# Mutating a nanobody against a PilZ domain-containing protein

The target was a PilZ domain-containing protein from Geobacteraceae.

Target sequence: MYKEKRNFARLALHAKANIHVDDEMVEAEVENLSMKGVFVTSARKMEIEDKVSVTIYHTLTPQILCDLKAKVVRVTDRGMGLQFEKTLLD

Starting nanobody, numbered sequentially along the chain: QVKLEESGGGLVQAGGSLRLSCAASGRTRSIFVVGWFRQTPGKERELVAAIFRFIPITHYADSVKGRFTISRDNAKSTVYLQMNSLKPEDTAVYYCAANIVRRNKKYWGPGTQVTVSS

Structure prediction before any mutation:
Amino acid sequence: MYKEKRNFARLALHAKANIHVDDEMVEAEVENLSMKGVFVTSARKMEIEDKVSVTIYHTLTPQILCDLKAKVVRVTDRGMGLQFEKTLLD
Amino acid sequence: QVKLEESGGGLVQAGGSLRLSCAASGRTRSIFVVGWFRQTPGKERELVAAIFRFIPITHYADSVKGRFTISRDNAKSTVYLQMNSLKPEDTAVYYCAANIVRRNKKYWGPGTQVTVSS
């Protein structure tokens, strides 16, 4: 019951990210989004300090929400954290 | 084009409440995030709160958590900031800002003064 509550909160975001570096593209689930960055869950990871292009989109009403440059600032076993070059309201 | 206009500012005693409104007009369907900023003379604008249009995420500065609530009414293209338990430190000009999808272009309102007296 308590574990289902956490999973339900994750599913409420309904957002994915396409992350591009060079000729590669990774599609990942958005776990957290802020004005300064995004954390995504992905089996495939990049390296800290990699500069990437990120497209975030809503999956239920397929619509691009933003398209930004970012830097990988955290890598974990679940995924990676990306810091936007400019905030969503810069 | 998107135009933003704030309202609801004013003078209030410490401990009081105000509700700010940010009304958007023009191509408002392109807005994906709206934020409230505040600024005191001689300091940079500070993000206070933000709300996304299409996903259920809100953000708050630590200094206002538990006291301020951001909300939206998409039918009226309006975002609200409910400010409770106001402190003199909350005195500032409050601006709303919006970013639009695909173009990553930002729009600002002219600002509304909030003054909290001791």

All structures and effects described here were computed, with each modelled interface standing in for a measurement.

## Trial 1

The first nanobody mutations were alanine 50 to leucine in CDR2 and asparagine 104 to arginine in CDR3. Ala50 rested against target Met35, while Asn104 had no steady partner. The variant was predicted to bind worse and was dropped. It could not be placed reliably, leaving the cause unclear.

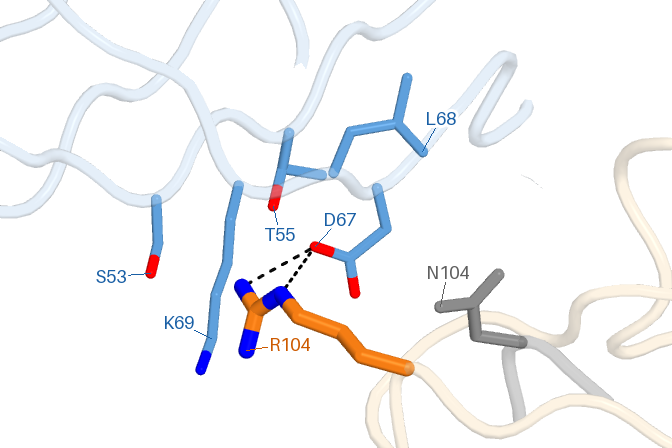
Asparagine 104 to arginine near target Asp67, Leu68 and Lys69, with the old side chain gray, the new one orange and target residues blue. Only one of the repeated predictions is pictured each time, with dashes for its possible hydrogen bonds; a bond that most other predictions lack is treated as absent in the text.

## Trial 2

Two CDR2 residues changed, phenylalanine 52 to tryptophan and histidine 59 to arginine. Phe52 lay against target Leu33, Met35 and Leu88, and His59 grazed Met35. The modelled interaction got weaker. No dependable pose emerged, though tryptophan may have been too bulky for that patch.

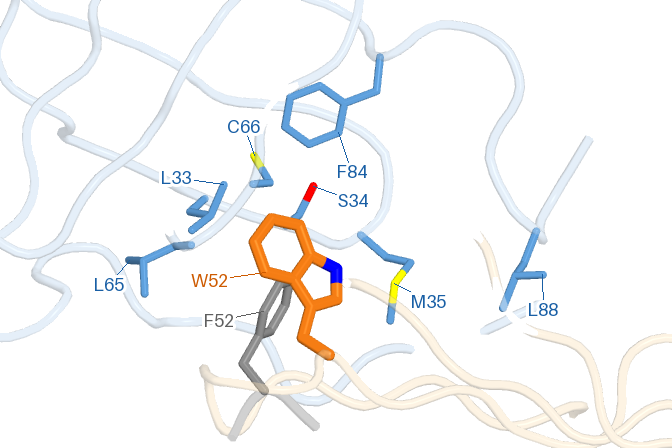
Phenylalanine 52 to tryptophan, with target Leu33, Met35 and Leu88.

## Trial 3

Mutating alanine 50 to isoleucine, alone, changed the residue facing target Met35. This was expected to reduce affinity. The pose was uncertain, but losses with both isoleucine and leucine suggested little spare room here.

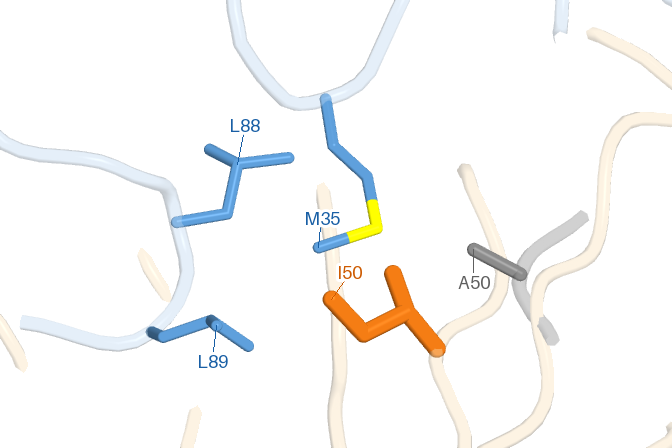
Alanine 50 to isoleucine, with target Met35, Leu88 and Leu89.

## Trial 4

Glycine 35 to tyrosine in CDR1 came with histidine 59 to threonine. The old residues only brushed target Leu89 and Met35, respectively. Predicted binding was far worse, and the placement was unreliable. A ring may not have fitted where glycine had been, though either mutation could have been responsible.

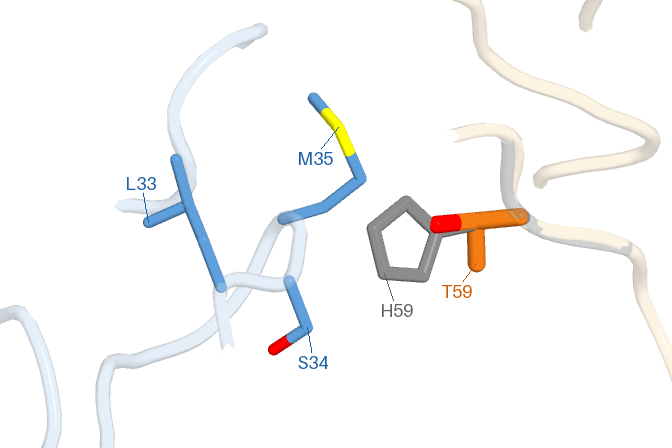
Histidine 59 to threonine, laid onto the parent pose beside target Leu33, Ser34 and Met35.

## Trial 5

In CDR3, alanine 98 to valine was paired with asparagine 99 to leucine. Ala98 skimmed target Leu89; Asn99 touched target Leu88 and hydrogen-bonded to its backbone. The modelled interaction got stronger, and this became the parent sequence.

Val98 remained marginal, while Leu99 gave up the hydrogen bond but stayed against Leu88. Nanobody Phe32 and Phe52 picked up target Leu33 and Ser34, respectively. Nonpolar packing plausibly outweighed the lost bond, although neither mutation was tested alone.

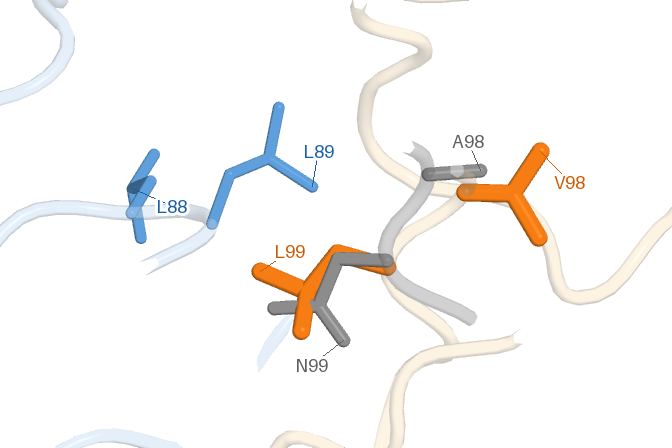
Asparagine 99 to leucine and alanine 98 to valine, with target Leu88 and Leu89.

## Trial 6

Next came alanine 50 to tyrosine and isoleucine 57 to tryptophan, both in CDR2. Ala50 met target Met35, and Ile57 met target Phe8 and Leu33. The pair was expected to reduce affinity sharply. No trustworthy arrangement was found; the large rings may have crowded this surface.

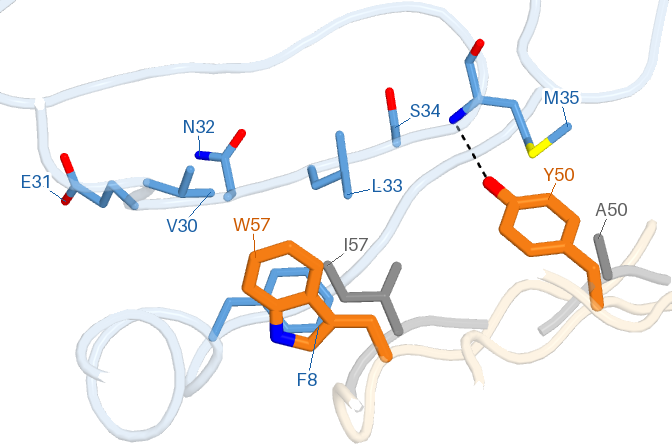
Isoleucine 57 to tryptophan and alanine 50 to tyrosine, with target Phe8, Leu33 and Met35.

## Trial 7

CDR1 received phenylalanine 32 to tyrosine and glycine 35 to arginine. Phe32 sat among target Leu33, Leu65, Cys66 and Leu88, while Gly35 grazed target Leu89. The variant was predicted to bind worse.

The nanobody shifted. Tyr32 hydrogen-bonded to the target's Asp67 backbone but left Leu33 and Leu88, and Arg35 made only glancing contact. Nanobody Val33 and Phe37 both lost Leu89. The new bond apparently did not repay the disturbed packing.

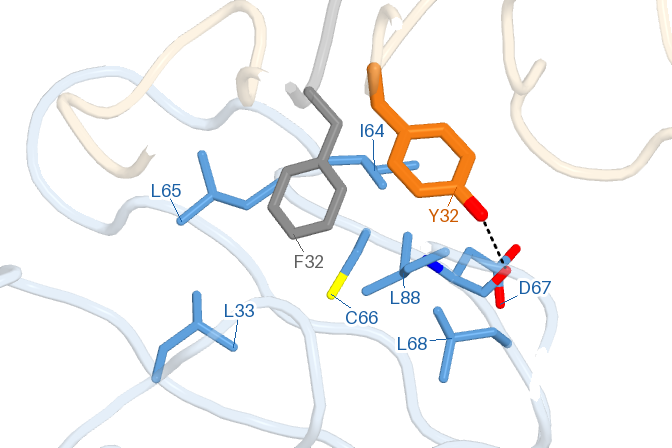
Phenylalanine 32 to tyrosine, with target Leu33, Leu65, Cys66, Asp67 and Leu88.

## Trial 8

Valine 34 to arginine in CDR1 accompanied leucine 99 to arginine. Val34 lightly touched target Leu89, and Leu99 leaned on target Leu88. The modelled interaction weakened.

In an altered pose, Arg34 stayed marginal, while Arg99 bonded to the Leu88 backbone and lay against Leu89. Nanobody Phe32 lost target Leu33 and Leu88. Charged side chains probably suited this leucine-rich surface poorly.

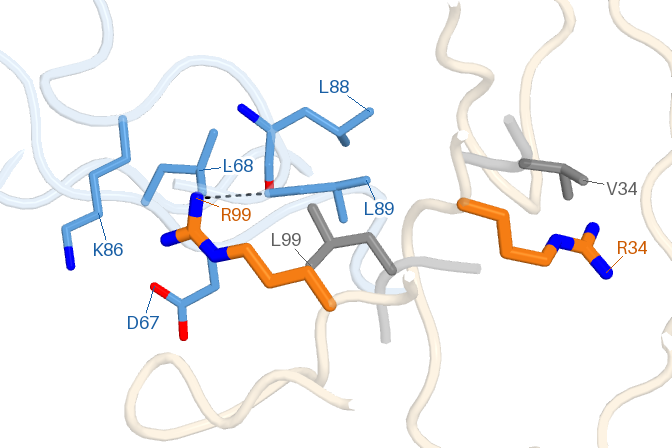
Leucine 99 to arginine and valine 34 to arginine, with target Leu88 and Leu89.

## Trial 9

The CDR2 mutations here were isoleucine 57 to leucine and threonine 58 to proline. Ile57 contacted target Phe8 and Leu33; Thr58 had no consistent contact. A large loss of affinity was predicted. Proline may have distorted the backbone, but without a credible pose this remained a guess.

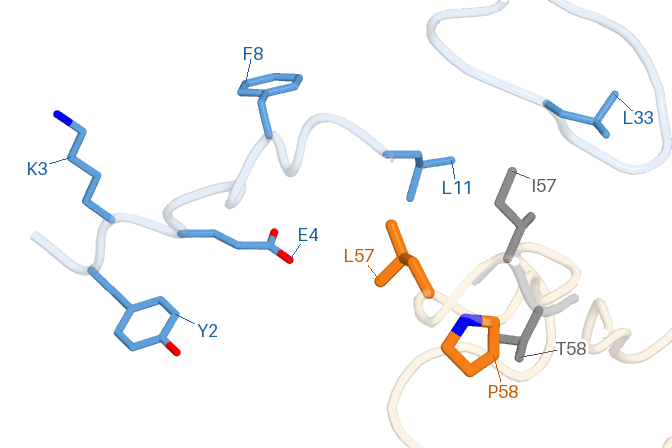
Isoleucine 57 to leucine and threonine 58 to proline, with target Phe8, Leu11 and Leu33.

## Trial 10

A single CDR2 mutation, isoleucine 55 to leucine, replaced a residue then resting on target Leu13. It was expected to enhance affinity and entered the parent sequence.

Leu55 lay against target Leu65 instead, and neighbouring Phe54 regained target Gln63, while the contacts gained by nanobody Phe32 and Phe52 in trial 5 disappeared. Leucine branches farther from the backbone, which may have fitted better against Leu65, a residue Ile55 had also touched in the starting model.

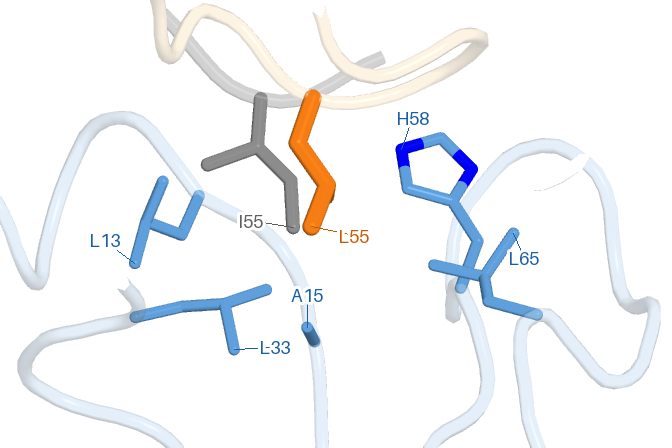
Isoleucine 55 to leucine, with target Leu13 and Leu65.

## Trial 11

Leucine 55 to valine was combined with valine 98 to threonine. Leu55 contacted target Leu65, and Val98 skimmed target Leu89. The result was predicted to bind worse than the parent sequence.

Thr98 remained peripheral, and Val55 settled on target Leu13, as isoleucine had. Valine was perhaps too short to hold Leu65, though the polar threonine may also have contributed.

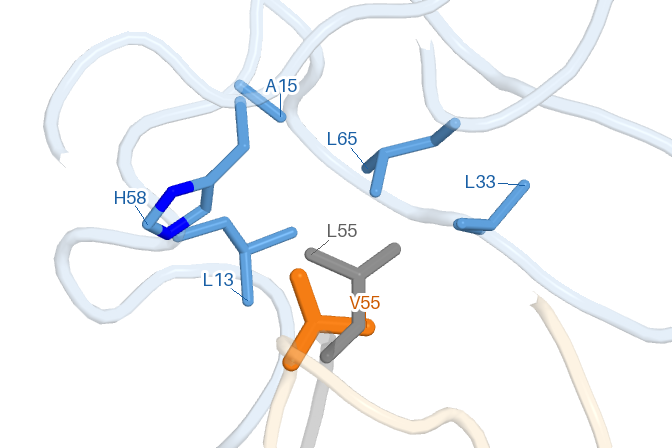
Leucine 55 to valine, with target Leu13 and Leu65.

## Trial 12

This trial joined phenylalanine 32 to asparagine with leucine 55 to phenylalanine. Both old residues touched target Leu65, and Phe32 also reached target Cys66 and Leu88. The modelled interaction became much weaker, with no convincing pose. Replacing the ring at 32 with a small amide probably removed important packing, though Phe55 could also have interfered.

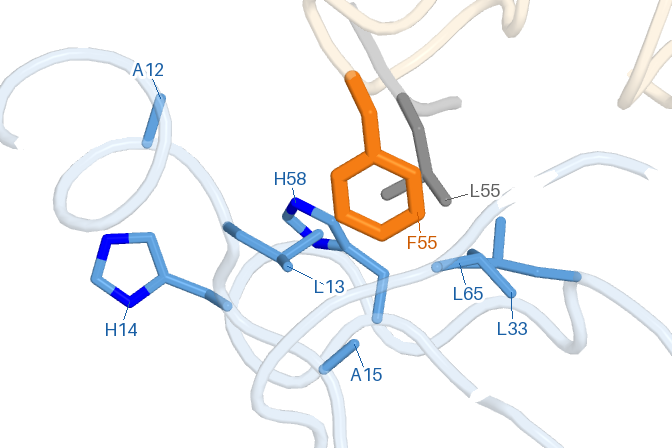
Leucine 55 to phenylalanine, with target Leu13, His58 and Leu65.

## Trial 13

CDR2 took phenylalanine 52 to serine and proline 56 to valine. Phe52 covered target Leu33, Met35 and Leu88, and Pro56 met target Leu13. These mutations were expected to reduce affinity greatly. The geometry was unresolved, but serine offers little nonpolar surface, and losing proline may have loosened the loop.

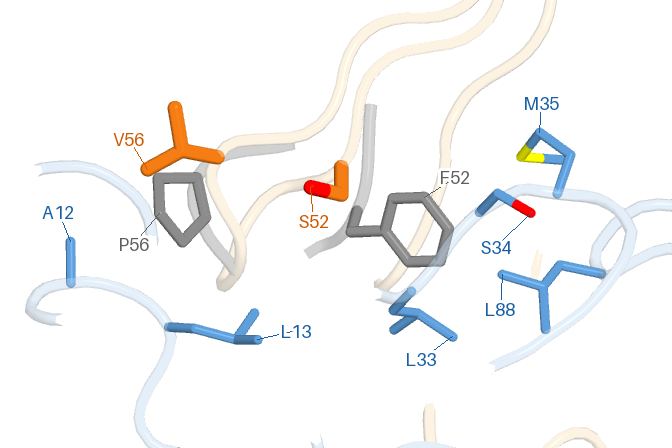
Phenylalanine 52 to serine and proline 56 to valine, with target Leu13, Leu33, Met35 and Leu88.

## Trial 14

In CDR3, valine 101 to lysine came with asparagine 104 to glycine. Val101 lay on target Leu65 and Cys66, while Asn104 brushed target Leu68 and Lys86. The variant was predicted to bind far better and became the parent sequence.

Lys101 kept that packing, hydrogen-bonded to the target's Ile64 backbone and made a backbone-to-backbone bond with target Asp67. Gly104 stayed marginal, and nanobody Phe32 traded target Leu88 for Leu33 and Leu68. Lysine's long hydrocarbon stem and polar tip seemed suited to this strand, while glycine may have helped the loop settle along it. Their contributions could not be separated.

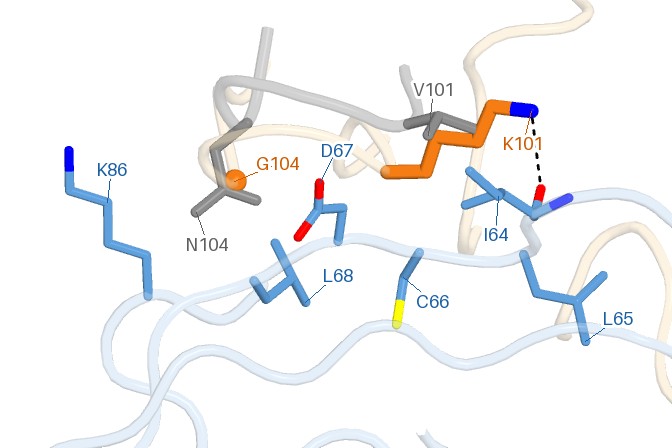
Valine 101 to lysine and asparagine 104 to glycine, with target Ile64, Leu65, Cys66 and Asp67.

## Trial 15

Proline 56 to tyrosine was tried with leucine 99 to histidine. Pro56 now had no steady partner, whereas Leu99 touched target Thr87 and Leu88. The modelled interaction got far weaker.

Tyr56 found no partner either. His99 kept only Leu88, and nanobody Lys106 lost its bond to that residue's backbone. These modest changes hardly explained so large a drop; proline may have mattered for loop shape.

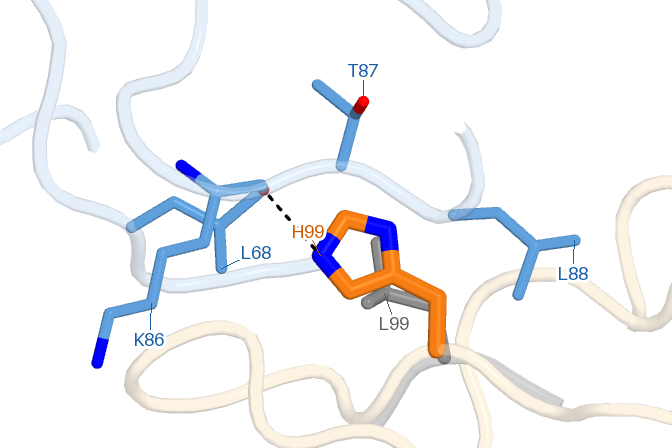
Leucine 99 to histidine, with target Thr87 and Leu88.

## Trial 16

Two CDR3 residues changed, arginine 102 to serine and lysine 106 to aspartate. Arg102 formed a salt bridge with target Asp67. Lys106 lay against target Leu88 and bonded to the backbones of Leu88 and target Asp90. Affinity was expected to fall steeply.

The nanobody moved, with Ser102 only grazing the target and Asp106 making no lasting contact. Removing positive charge and adding negative charge near target aspartates probably undid both attachments.

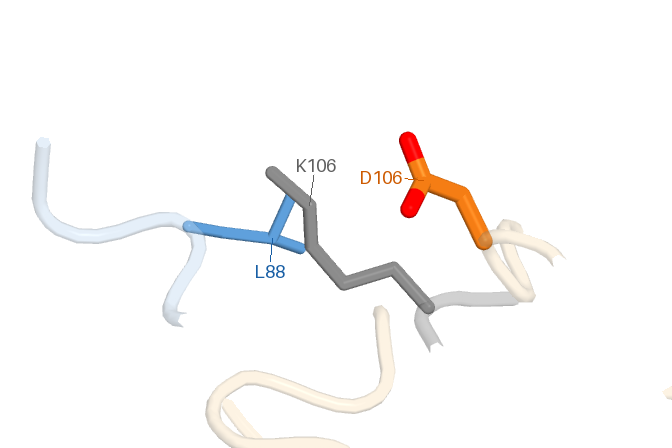
Lysine 106 to aspartate near target Leu88, with the parent nanobody laid onto the new pose.

## Trial 17

Phenylalanine 32 to arginine was paired with arginine 103 to glutamate in CDR3. Phe32 nestled among target Leu33, Leu65, Cys66 and Leu68, and Arg103 made a backbone-to-backbone bond with target Asp67. The variant was predicted to bind much worse.

In a displaced pose, Arg32 formed a salt bridge with Asp67 but abandoned the nonpolar cluster, and Glu103 lost steady contact. The bridge was probably poor compensation for the ring, and Asp67 may have repelled the glutamate.

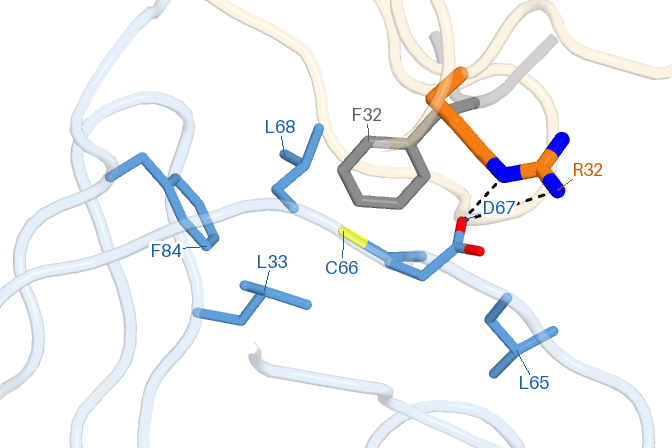
Phenylalanine 32 to arginine, with target Leu33, Leu65, Cys66, Asp67 and Leu68.

## Trial 18

Phenylalanine 52 to leucine accompanied arginine 103 to glycine. Phe52 spanned target Leu33, Ser34 and Met35, while Arg103 held target Asp67 through its backbone. The modelled interaction got stronger, making this the parent sequence.

Leu52 touched only Leu33, and Gly103 preserved the backbone bond, so that bond did not need arginine's side chain. Nanobody Val33, Leu99 and Lys101 gained target Met35, Lys86 and Ile64, respectively, while some other packing was lost. The smaller residues may have let the loops seat better, but the contacts gave no clear explanation.

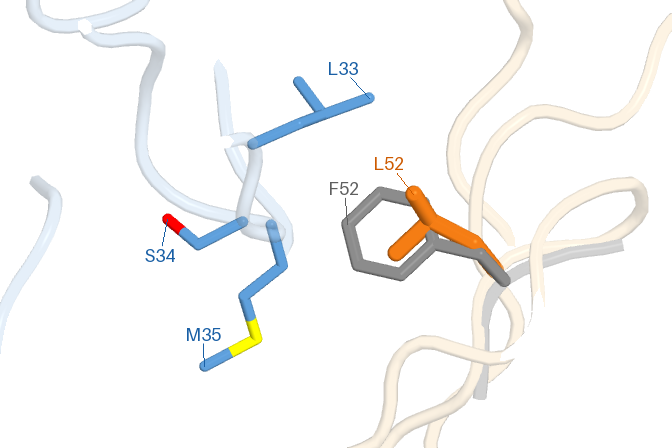
Phenylalanine 52 to leucine, with target Leu33, Ser34 and Met35.

## Trial 19

Leucine 55 to serine came with glycine 104 to methionine. Leu55 rested on target Leu65, and Gly104 skimmed target Leu68 and Lys86. Predicted binding was far worse, and the variant could not be positioned reliably. Serine probably sacrificed packing, while methionine may have constrained or crowded CDR3.

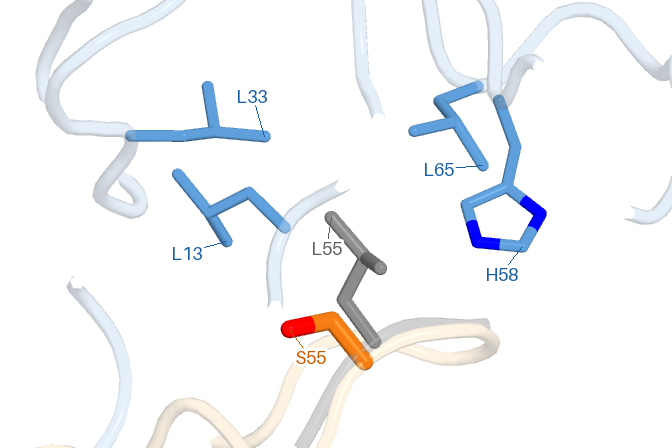
Leucine 55 to serine, laid onto the parent pose beside target Leu13 and Leu65.

## The resulting design

The best design came from trial 18 and carried Leu52, Leu55, Val98, Leu99, Lys101, Gly103 and Gly104. It was predicted to bind far better than the starting nanobody, with a confidently modelled interface.

Final sequence: QVKLEESGGGLVQAGGSLRLSCAASGRTRSIFVVGWFRQTPGKERELVAAILRFLPITHYADSVKGRFTISRDNAKSTVYLQMNSLKPEDTAVYYCAVLIKRGGKKYWGPGTQVTVSS

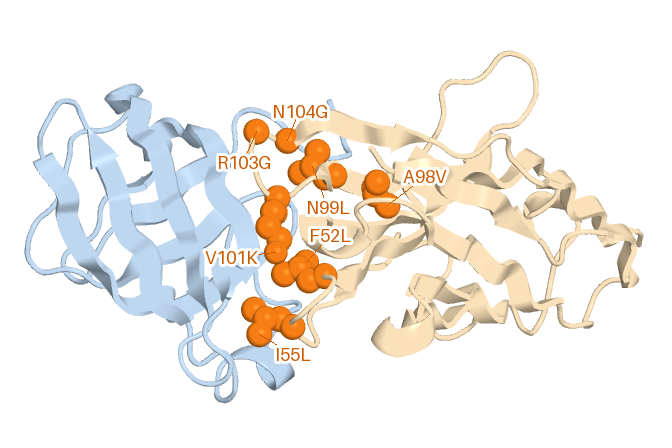
The final complex, with the target pale blue, the nanobody pale orange and side chains differing from the start as orange spheres.

## What the predictions favored

The predictions favored nonpolar side chains over the target's hydrophobic surface. Nanobody Phe32 sat against target Leu65, Cys66, Leu68 and Phe84, while Val33 and framework Phe37 and Leu47 together covered target Met35, Leu88 and Leu89. Medium-sized aliphatic residues suited the rest: Leu52 on target Leu33, Leu55 on Leu65, Ile57 on Leu13 and Leu33, and Leu99 on Lys86 through Leu88.

In CDR3, the preferred pattern was positive charge with backbone hydrogen bonding. Lys101 and Gly103 bonded to the target strand from Ile64 to Asp67, Arg102 and Lys106 formed salt bridges with target Asp67 and Asp90, and glycine was favored at 104.

Most mutations came in pairs, so the firmest single-position lessons were leucine over isoleucine at nanobody position 55 and alanine over isoleucine at 50. More tentatively, the predictions argued against bulk at 35 and 50, tryptophan at 52 or 57, replacing Pro56, polar substitutes at 32, 52, 55 or 99, and acidic residues at 103 or 106.